# Mutating a nanobody against a DUF1257 protein

The target is a DUF1257 domain-containing protein from Thermodesulfobacteriota.

Target sequence, possibly a single domain: MSHFSRLKTRIVDLLFLKRALADMELEVVEGRAKIRGYLGRKMTVDLKVRTPDGYDIGFIKNGDTYEVVADWDMVRAFSQEAFVKEVTRRYAYHVVKDQLEGQEFQVVEEQRQGETVSLTLRRM

Starting nanobody, numbered sequentially rather than by an antibody scheme: QVQLQESGGGLVQAGGSLRLSCAASGNVSGIDKIGWYRQAPGKEREFVAGIEGGTPDYADSVKGRFTISRDNAKNTVYLQMNSLKPEDTAVYYCAAFLLRIFRLYWGQGTQVTVSS

Folding the sequences together gives this model.
Amino acid sequence: MSHFSRLKTRIVDLLFLKRALADMELEVVEGRAKIRGYLGRKMTVDLKVRTPDGYDIGFIKNGDTYEVVADWDMVRAFSQEAFVKEVTRRYAYHVVKDQLEGQEFQVVEEQRQGETVSLTLRRM
Amino acid sequence: QVQLQESGGGLVQAGGSLRLSCAASGNVSGIDKIGWYRQAPGKEREFVAGIEGGTPDYADSVKGRFTISRDNAKNTVYLQMNSLKPEDTAVYYCAAFLLRIFRLYWGQGTQVTVSS
Repeated sequence: MSHFSRLKTRIVDLLFLKRALADMELEVVEGRAKIRGYLGRKMTVDLKVRTPDGYDIGFIKNGDTYEVVADWDMVRAFSQEAFVKEVTRRYAYHVVKDQLEGQEFQVVEEQRQGETVSLTLRRM
Repeated sequence: QVQLQESGGGLVQAGGSLRLSCAASGNVSGIDKIGWYRQAPGKEREFVAGIEGGTPDYADSVKGRFTISRDNAKNTVYLQMNSLKPEDTAVYYCAAFLLRIFRLYWGQGTQVTVSS
């Protein structure tokens, strides 16, 4: 019997979370929204990511960080592991890029090789 | 870029069978999961069957009636649909998922109509 699982993350900042999700070309619904689970179960989340399966992925802020919530047995397009790994990587990328640009560096080239992102910088 | 082309749809009487094909082309190396979704008029798209690493997975509504298989030499996935019901009427879409780049590609769809 499947059910909602909640996974704690280190994601703090909604802006960078939204940028990460946009990079993944996922449709996001911000604000109070419901996600569906097995047998029509519902859960209210703070941010919803639509999936092709009709069983969406949610984020709930708990304290300072976001938790990822879904009925992962019903989400067939992506695994929990693949989704969380990619969101986390892209989130971290946006945090770092914003910090570097705030220190007057310009990112002039970026390359992605699997899980590694390489940035080439130029002082502005 | 991955292109997916479905074929094999059509009109069939209840209790009948159809075999759908999905031919993949382009950068087909790295497809991790490939399968079928369907969408009936006025309804949301739903998962039907998929295959990942040779392991099939089925929606409860089609278990025992549908069989998914893959021919790696032809980069083609098949959906054998037996004991068809009017409720199986939908546009069937092939979908491919590439984990390394977190990308989902869709075919154009093929209509399946099951008359009672």

All structures and outcomes here are computed predictions, and none has been tested by experiment.

## 1. R103→F

Does R103→F give the target a stronger partner than the starting design? No, a far weaker one is predicted. In the nanobody's CDR3, R103 lies against the target's E25 and forms a salt bridge with it. Phenylalanine has no charge to offer that carboxylate, which may be why the variant finds no reliable binding pose. The starting sequence remains the working design.

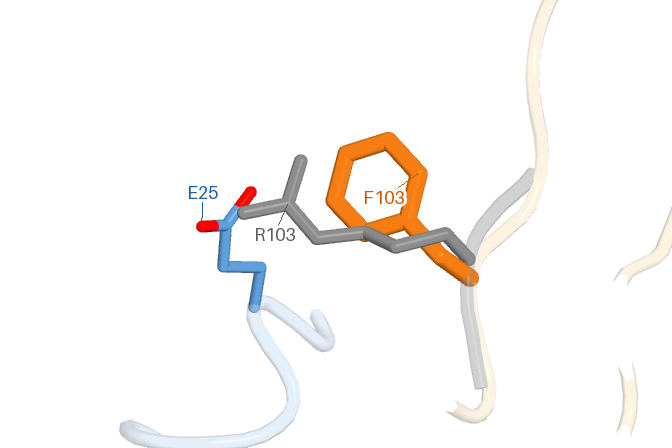
R103→F beside the target's E25, with the old side chain in gray, the new one in orange and the target in blue. Each close-up shows one of several predicted models, with close polar atoms joined by dashes; some don't hold up in repeat predictions, and the text doesn't count them.

## 2. F102→R/L104→F

Is F102→R/L104→F tolerated without loss of affinity? No, predicted affinity drops sharply. In CDR3, F102 nestles among the target's M24, L26, F78, F83 and E86, while L104 rests on target P52. The variant cannot be placed with confidence. A charge in the mostly hydrophobic site of F102 is a plausible cause, but the two mutations cannot be judged separately. Neither is kept.

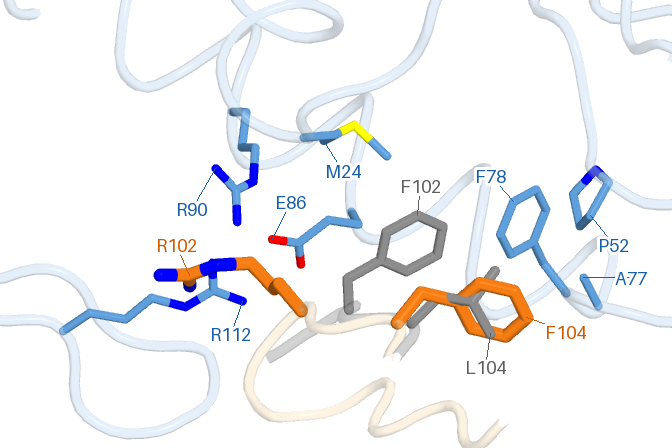
F102→R/L104→F laid onto the earlier design's pose, with target residues M24, P52, A77, F78, E86, R90 and R112.

## 3. Y58→E

Relative to the working design, would Y58→E be expected to raise or lower binding? Neither; it would likely leave binding about the same. This CDR2 position only grazes the target's R76, as either tyrosine or glutamate, so the new charge apparently gains no useful partner. The nanobody's F102 also loses contact with target L26, at no evident cost. Y58 stays.

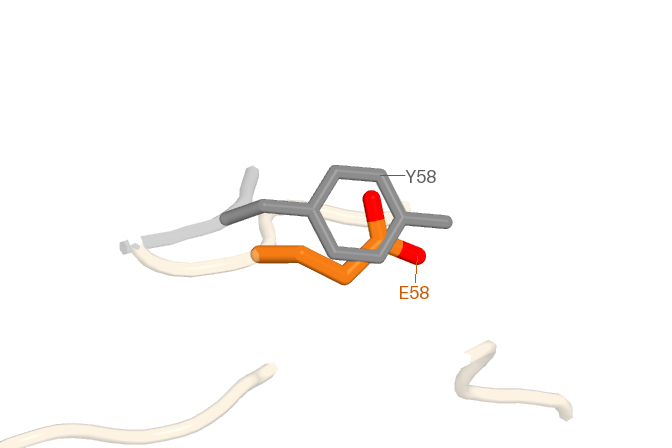
Y58→E, with no target residue close enough to be drawn.

## 4. F102→L

How does F102→L affect the thermodynamic favourability of binding? It goes down steeply in the prediction. The CDR3 ring's contacts with target M24, L26, F78, F83 and E86 give way to an uncertain pose. Leucine is also hydrophobic, so greasiness alone seems insufficient: the site probably needs the size and flat face of the ring. F102 is retained.

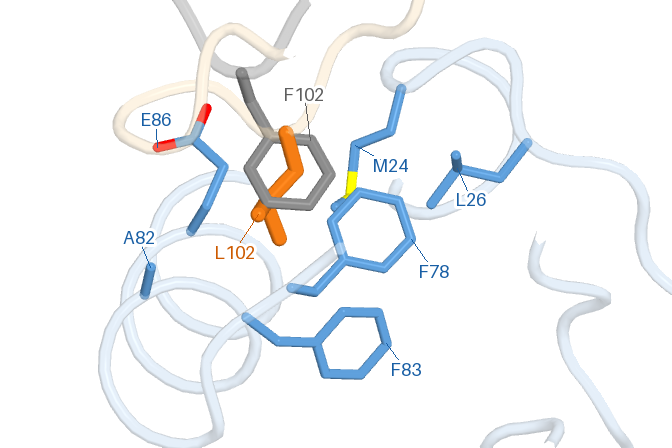
F102→L among the target's M24, L26, F78, A82, F83 and E86.

## 5. L104→Y

Does L104→Y impair binding to the target? No, it improves predicted binding. Where leucine in CDR3 rested on target P52, tyrosine lies against target A77 and hydrogen-bonds to its backbone. The longer aromatic side chain seems to reach more of this loop, and the gain comes even though the nanobody's F102 loses contact with target L26. This variant becomes the working design.

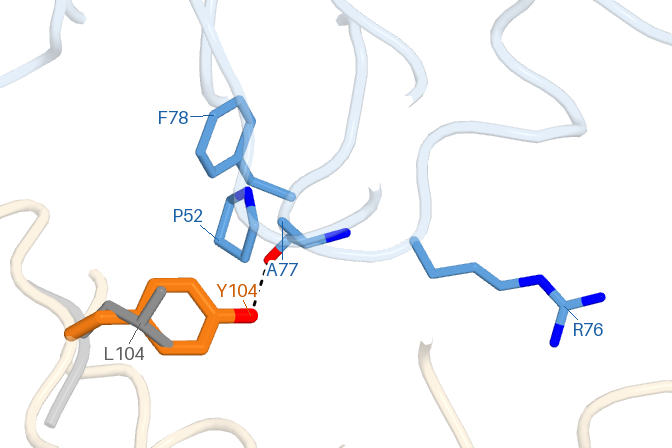
L104→Y with the target's P52, R76, A77 and F78.

## 6. K33→Q

Does K33→Q give the target a stronger partner than the working design? No, the model suggests a much weaker one. K33, in CDR1, donates a hydrogen bond to the backbone of the target's R76. Glutamine can donate hydrogen bonds too, but it is shorter and neutral, and may be unable to reproduce this one. No convincing pose emerges, and the mutation is dropped.

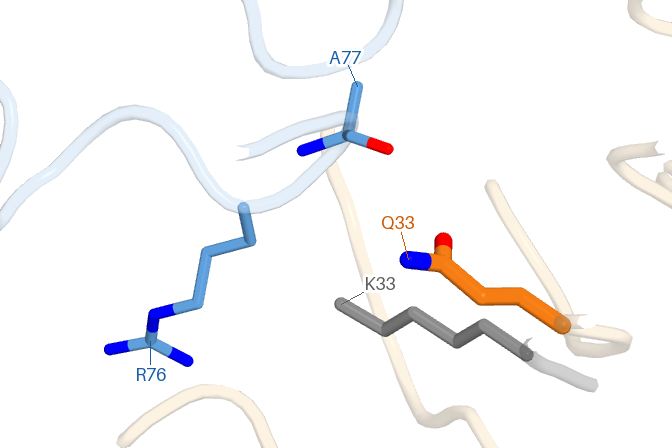
K33→Q near the target's R76 and A77.

## 7. P56→L/I101→L

Is P56→L/I101→L tolerated without loss of affinity? Yes, and predicted affinity even improves. Position 56 in CDR2 has no consistent contact with the target before or after, and position 101 in CDR3 only brushes target R90 in either form.

Elsewhere in the nanobody, R45 gains a hydrogen bond to the backbone of target P52, Y104 gains contact with target F78, and Y37 loses its hydrogen bond to target D53. The effect may be indirect, through loop shape, and neither mutation can be credited alone. Both enter the working design.

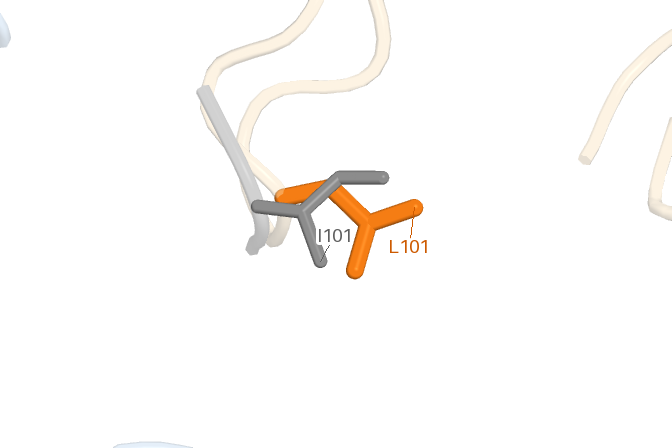
I101→L, with no target residue near enough to be drawn.

## 8. K33→L

Would K33→L be expected to raise or lower binding? Lower it, most likely, and by a lot. In the working design, this CDR1 lysine hydrogen-bonds to the backbone of both target R76 and A77. Leucine cannot make those bonds and finds no lasting contact in their place, which probably explains the drop. The nanobody's Y37 regains its bond to target D53, while R45 loses its bond to target P52. The mutation is rejected.

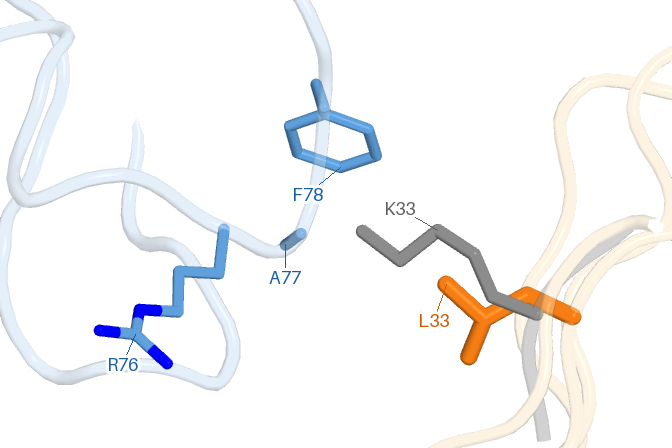
K33→L with the target's R76, A77 and F78.

## 9. Y104→T

What does Y104→T do to the favourability of binding? It is predicted to go down. The CDR3 tyrosine covered target A77 and F78 and bonded to the A77 backbone; threonine, probably too short for that, touches only target P52.

The pose also shifts. The nanobody's F97 trades target F78 for A77, Y37 swaps its packing against target P52 and D53 for a hydrogen bond to D53, and E44 forms a salt bridge with target R36. The new contacts evidently do not compensate, so Y104 stays.

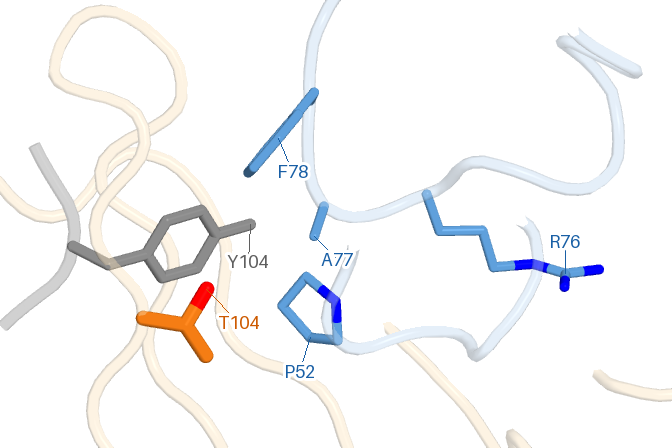
Y104→T with the target's P52, R76, A77 and F78.

## 10. L99→D

Does L99→D impair binding? Yes, severely, according to the prediction. This CDR3 position makes only glancing contact with target A82 before and after, so the contacts do not explain the loss. Aspartate might be costly to shield from water there, or might disturb the loop. L99 is kept.

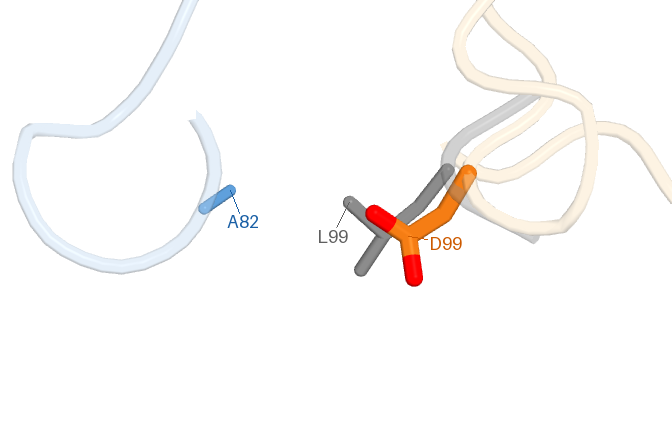
L99→D beside the target's A82.

## 11. F102→K

Does F102→K make the nanobody a stronger partner? No, it is expected to be far weaker. The CDR3 ring now sits against target M24, F78, A82, F83 and E86, and with lysine no dependable pose is found. Although E86 offers an opposite charge, the site is mostly nonpolar and again appears to need the ring. The working design is unchanged.

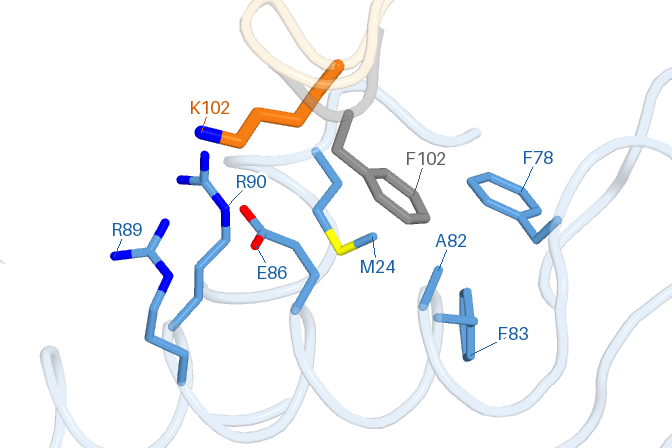
F102→K with the target's M24, F78, A82, F83, E86, R89 and R90.

## 12. K33→E/Y104→F

Is K33→E/Y104→F tolerated without loss of affinity? No, much of the predicted affinity is lost, and the pose becomes uncertain. Glutamate in CDR1 cannot donate lysine's hydrogen bonds to the backbone of target R76 and A77. Phenylalanine in CDR3 keeps the ring that covered target A77 and F78, but lacks the hydroxyl for bonding to A77. The blame cannot be divided between them, and both are discarded.

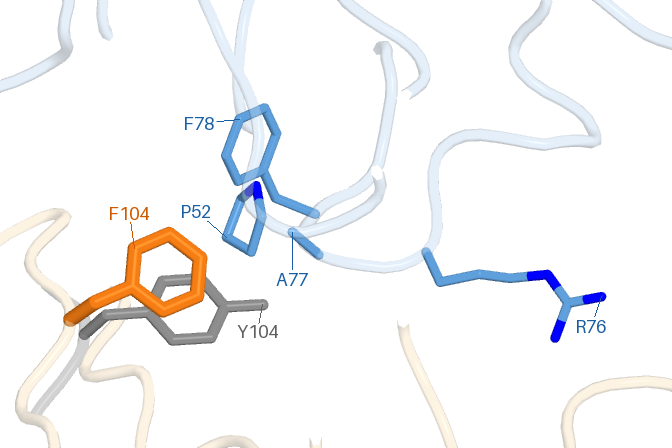
Y104→F with the target's P52, R76, A77 and F78.

## 13. K33→F

Would K33→F be expected to raise or lower binding? Raise it, most likely. In CDR1, phenylalanine gives up lysine's backbone hydrogen bonds and instead lies against the same target residues, R76 and A77. A broad ring seems able to replace those bonds with packing, where leucine could not.

The nanobody's F97 also gains contact with target A77, and Y37 regains its hydrogen bond to target D53. Meanwhile R45 and Y104 lose their bonds to the backbone of target P52 and A77, respectively. F33 joins the working design.

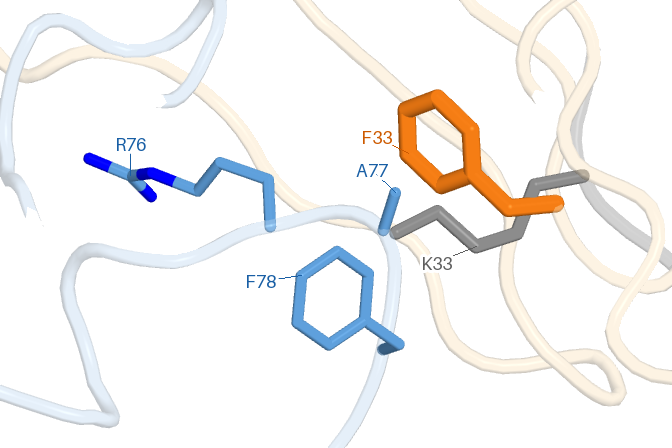
K33→F with the target's R76, A77 and F78.

## 14. Y104→Q

How is the favourability of binding affected by Y104→Q? The computed effect is a large decrease. Tyrosine in CDR3 spans target P52, A77 and F78, whereas glutamine keeps only P52. The nanobody's F33 loses its hold on target R76 and A77, and D57 stops packing against R76. New contacts from its F97 to target P52 and R76, and from L99 to A77, do not make up for this.

Y104 had already lost its hydrogen bond, so its value here probably lies in the ring. It is retained.

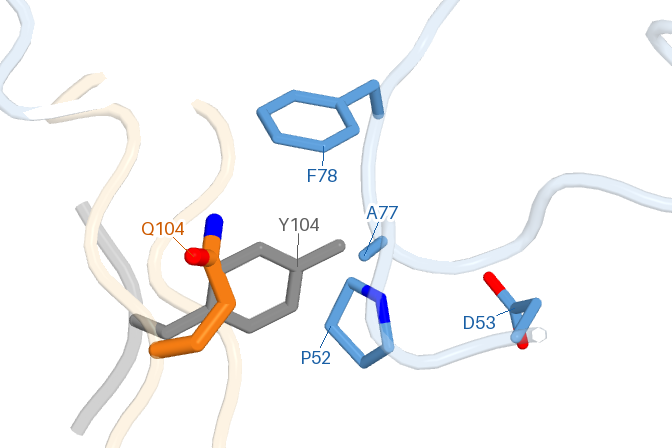
Y104→Q with the target's P52, D53, A77 and F78.

## 15. Y58→F

Does Y58→F impair binding? No; predicted binding is left essentially intact. Either ring at this CDR2 position just skims target R76, so the hydroxyl seems to contribute little. With no clear gain, the working design keeps Y58.

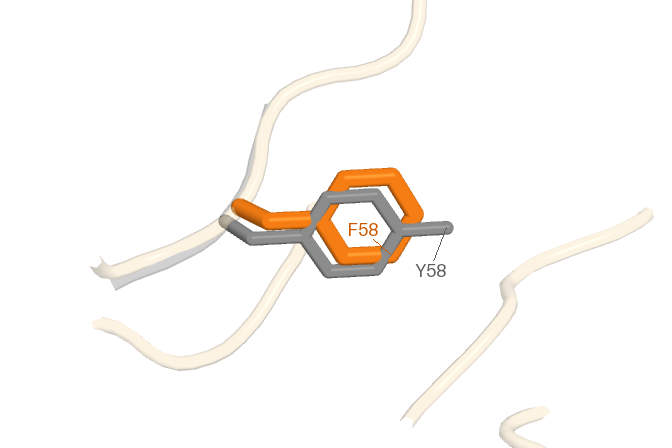
Y58→F, with no target residue within drawing range.

## 16. F97→Y

Does F97→Y give the target a stronger partner? No, a far weaker one is predicted. F97 in CDR3 presses against target A77 and F78, and the variant has no trustworthy pose. The added hydroxyl may crowd this nonpolar contact or be buried without a partner. F97 stays.

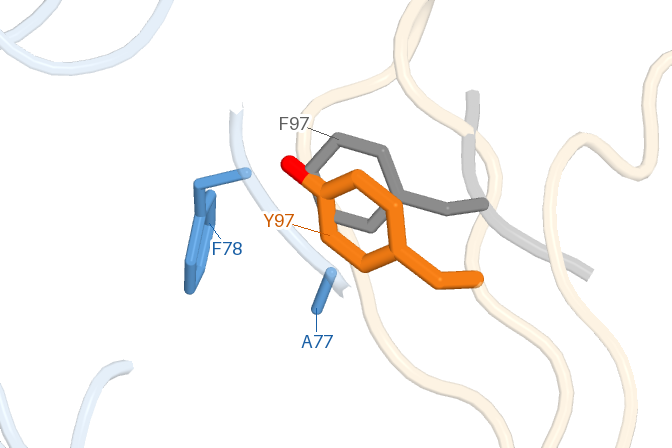
F97→Y beside the target's A77 and F78.

## What the target wants from a binder

The best design carries K33→F/P56→L/I101→L/L104→Y. It is predicted to bind far better than the starting nanobody, with a confidently modelled interface.

Final sequence: QVQLQESGGGLVQAGGSLRLSCAASGNVSGIDFIGWYRQAPGKEREFVAGIEGGTLDYADSVKGRFTISRDNAKNTVYLQMNSLKPEDTAVYYCAAFLLRLFRYYWGQGTQVTVSS

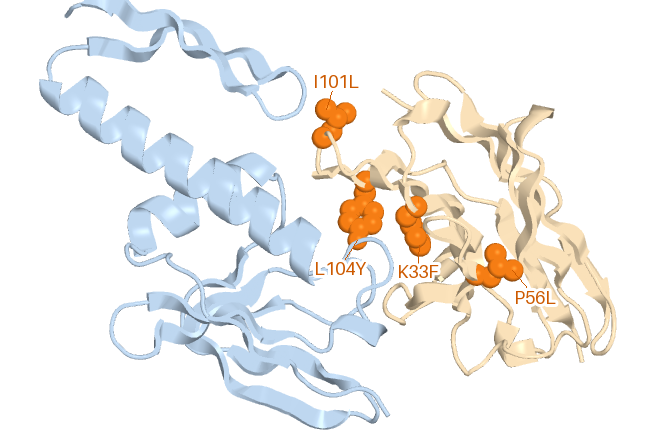
The final complex, with the target in pale blue, the nanobody in pale orange and the side chains that differ from the start as orange spheres.

The predictions favor aromatic packing around the target's R76–F78 loop. The nanobody's F33 covers R76 and A77, F97 covers A77 and F78, and Y104 spans P52, A77 and F78. Its F102 fills the neighbouring site formed by target M24, F78, F83 and E86.

They also favor keeping the nanobody's R103, which pairs with target E25. Other nanobody contacts were never mutated, so their importance is untested: D57 forms a salt bridge with target R76, D60 and Y37 hydrogen-bond to target Y38 and D53 respectively, F47 rests on target R76, and Y37 and W106 lie against target P52.

On the nanobody, the predictions argue against leucine or a positive charge at 102, threonine or glutamine at 104, glutamine or leucine at 33, tyrosine at 97, phenylalanine at 103 and aspartate at 99. Position 58 accepts both substitutions tried, and the leucines at 56 and 101 are favored as a pair despite making little direct contact.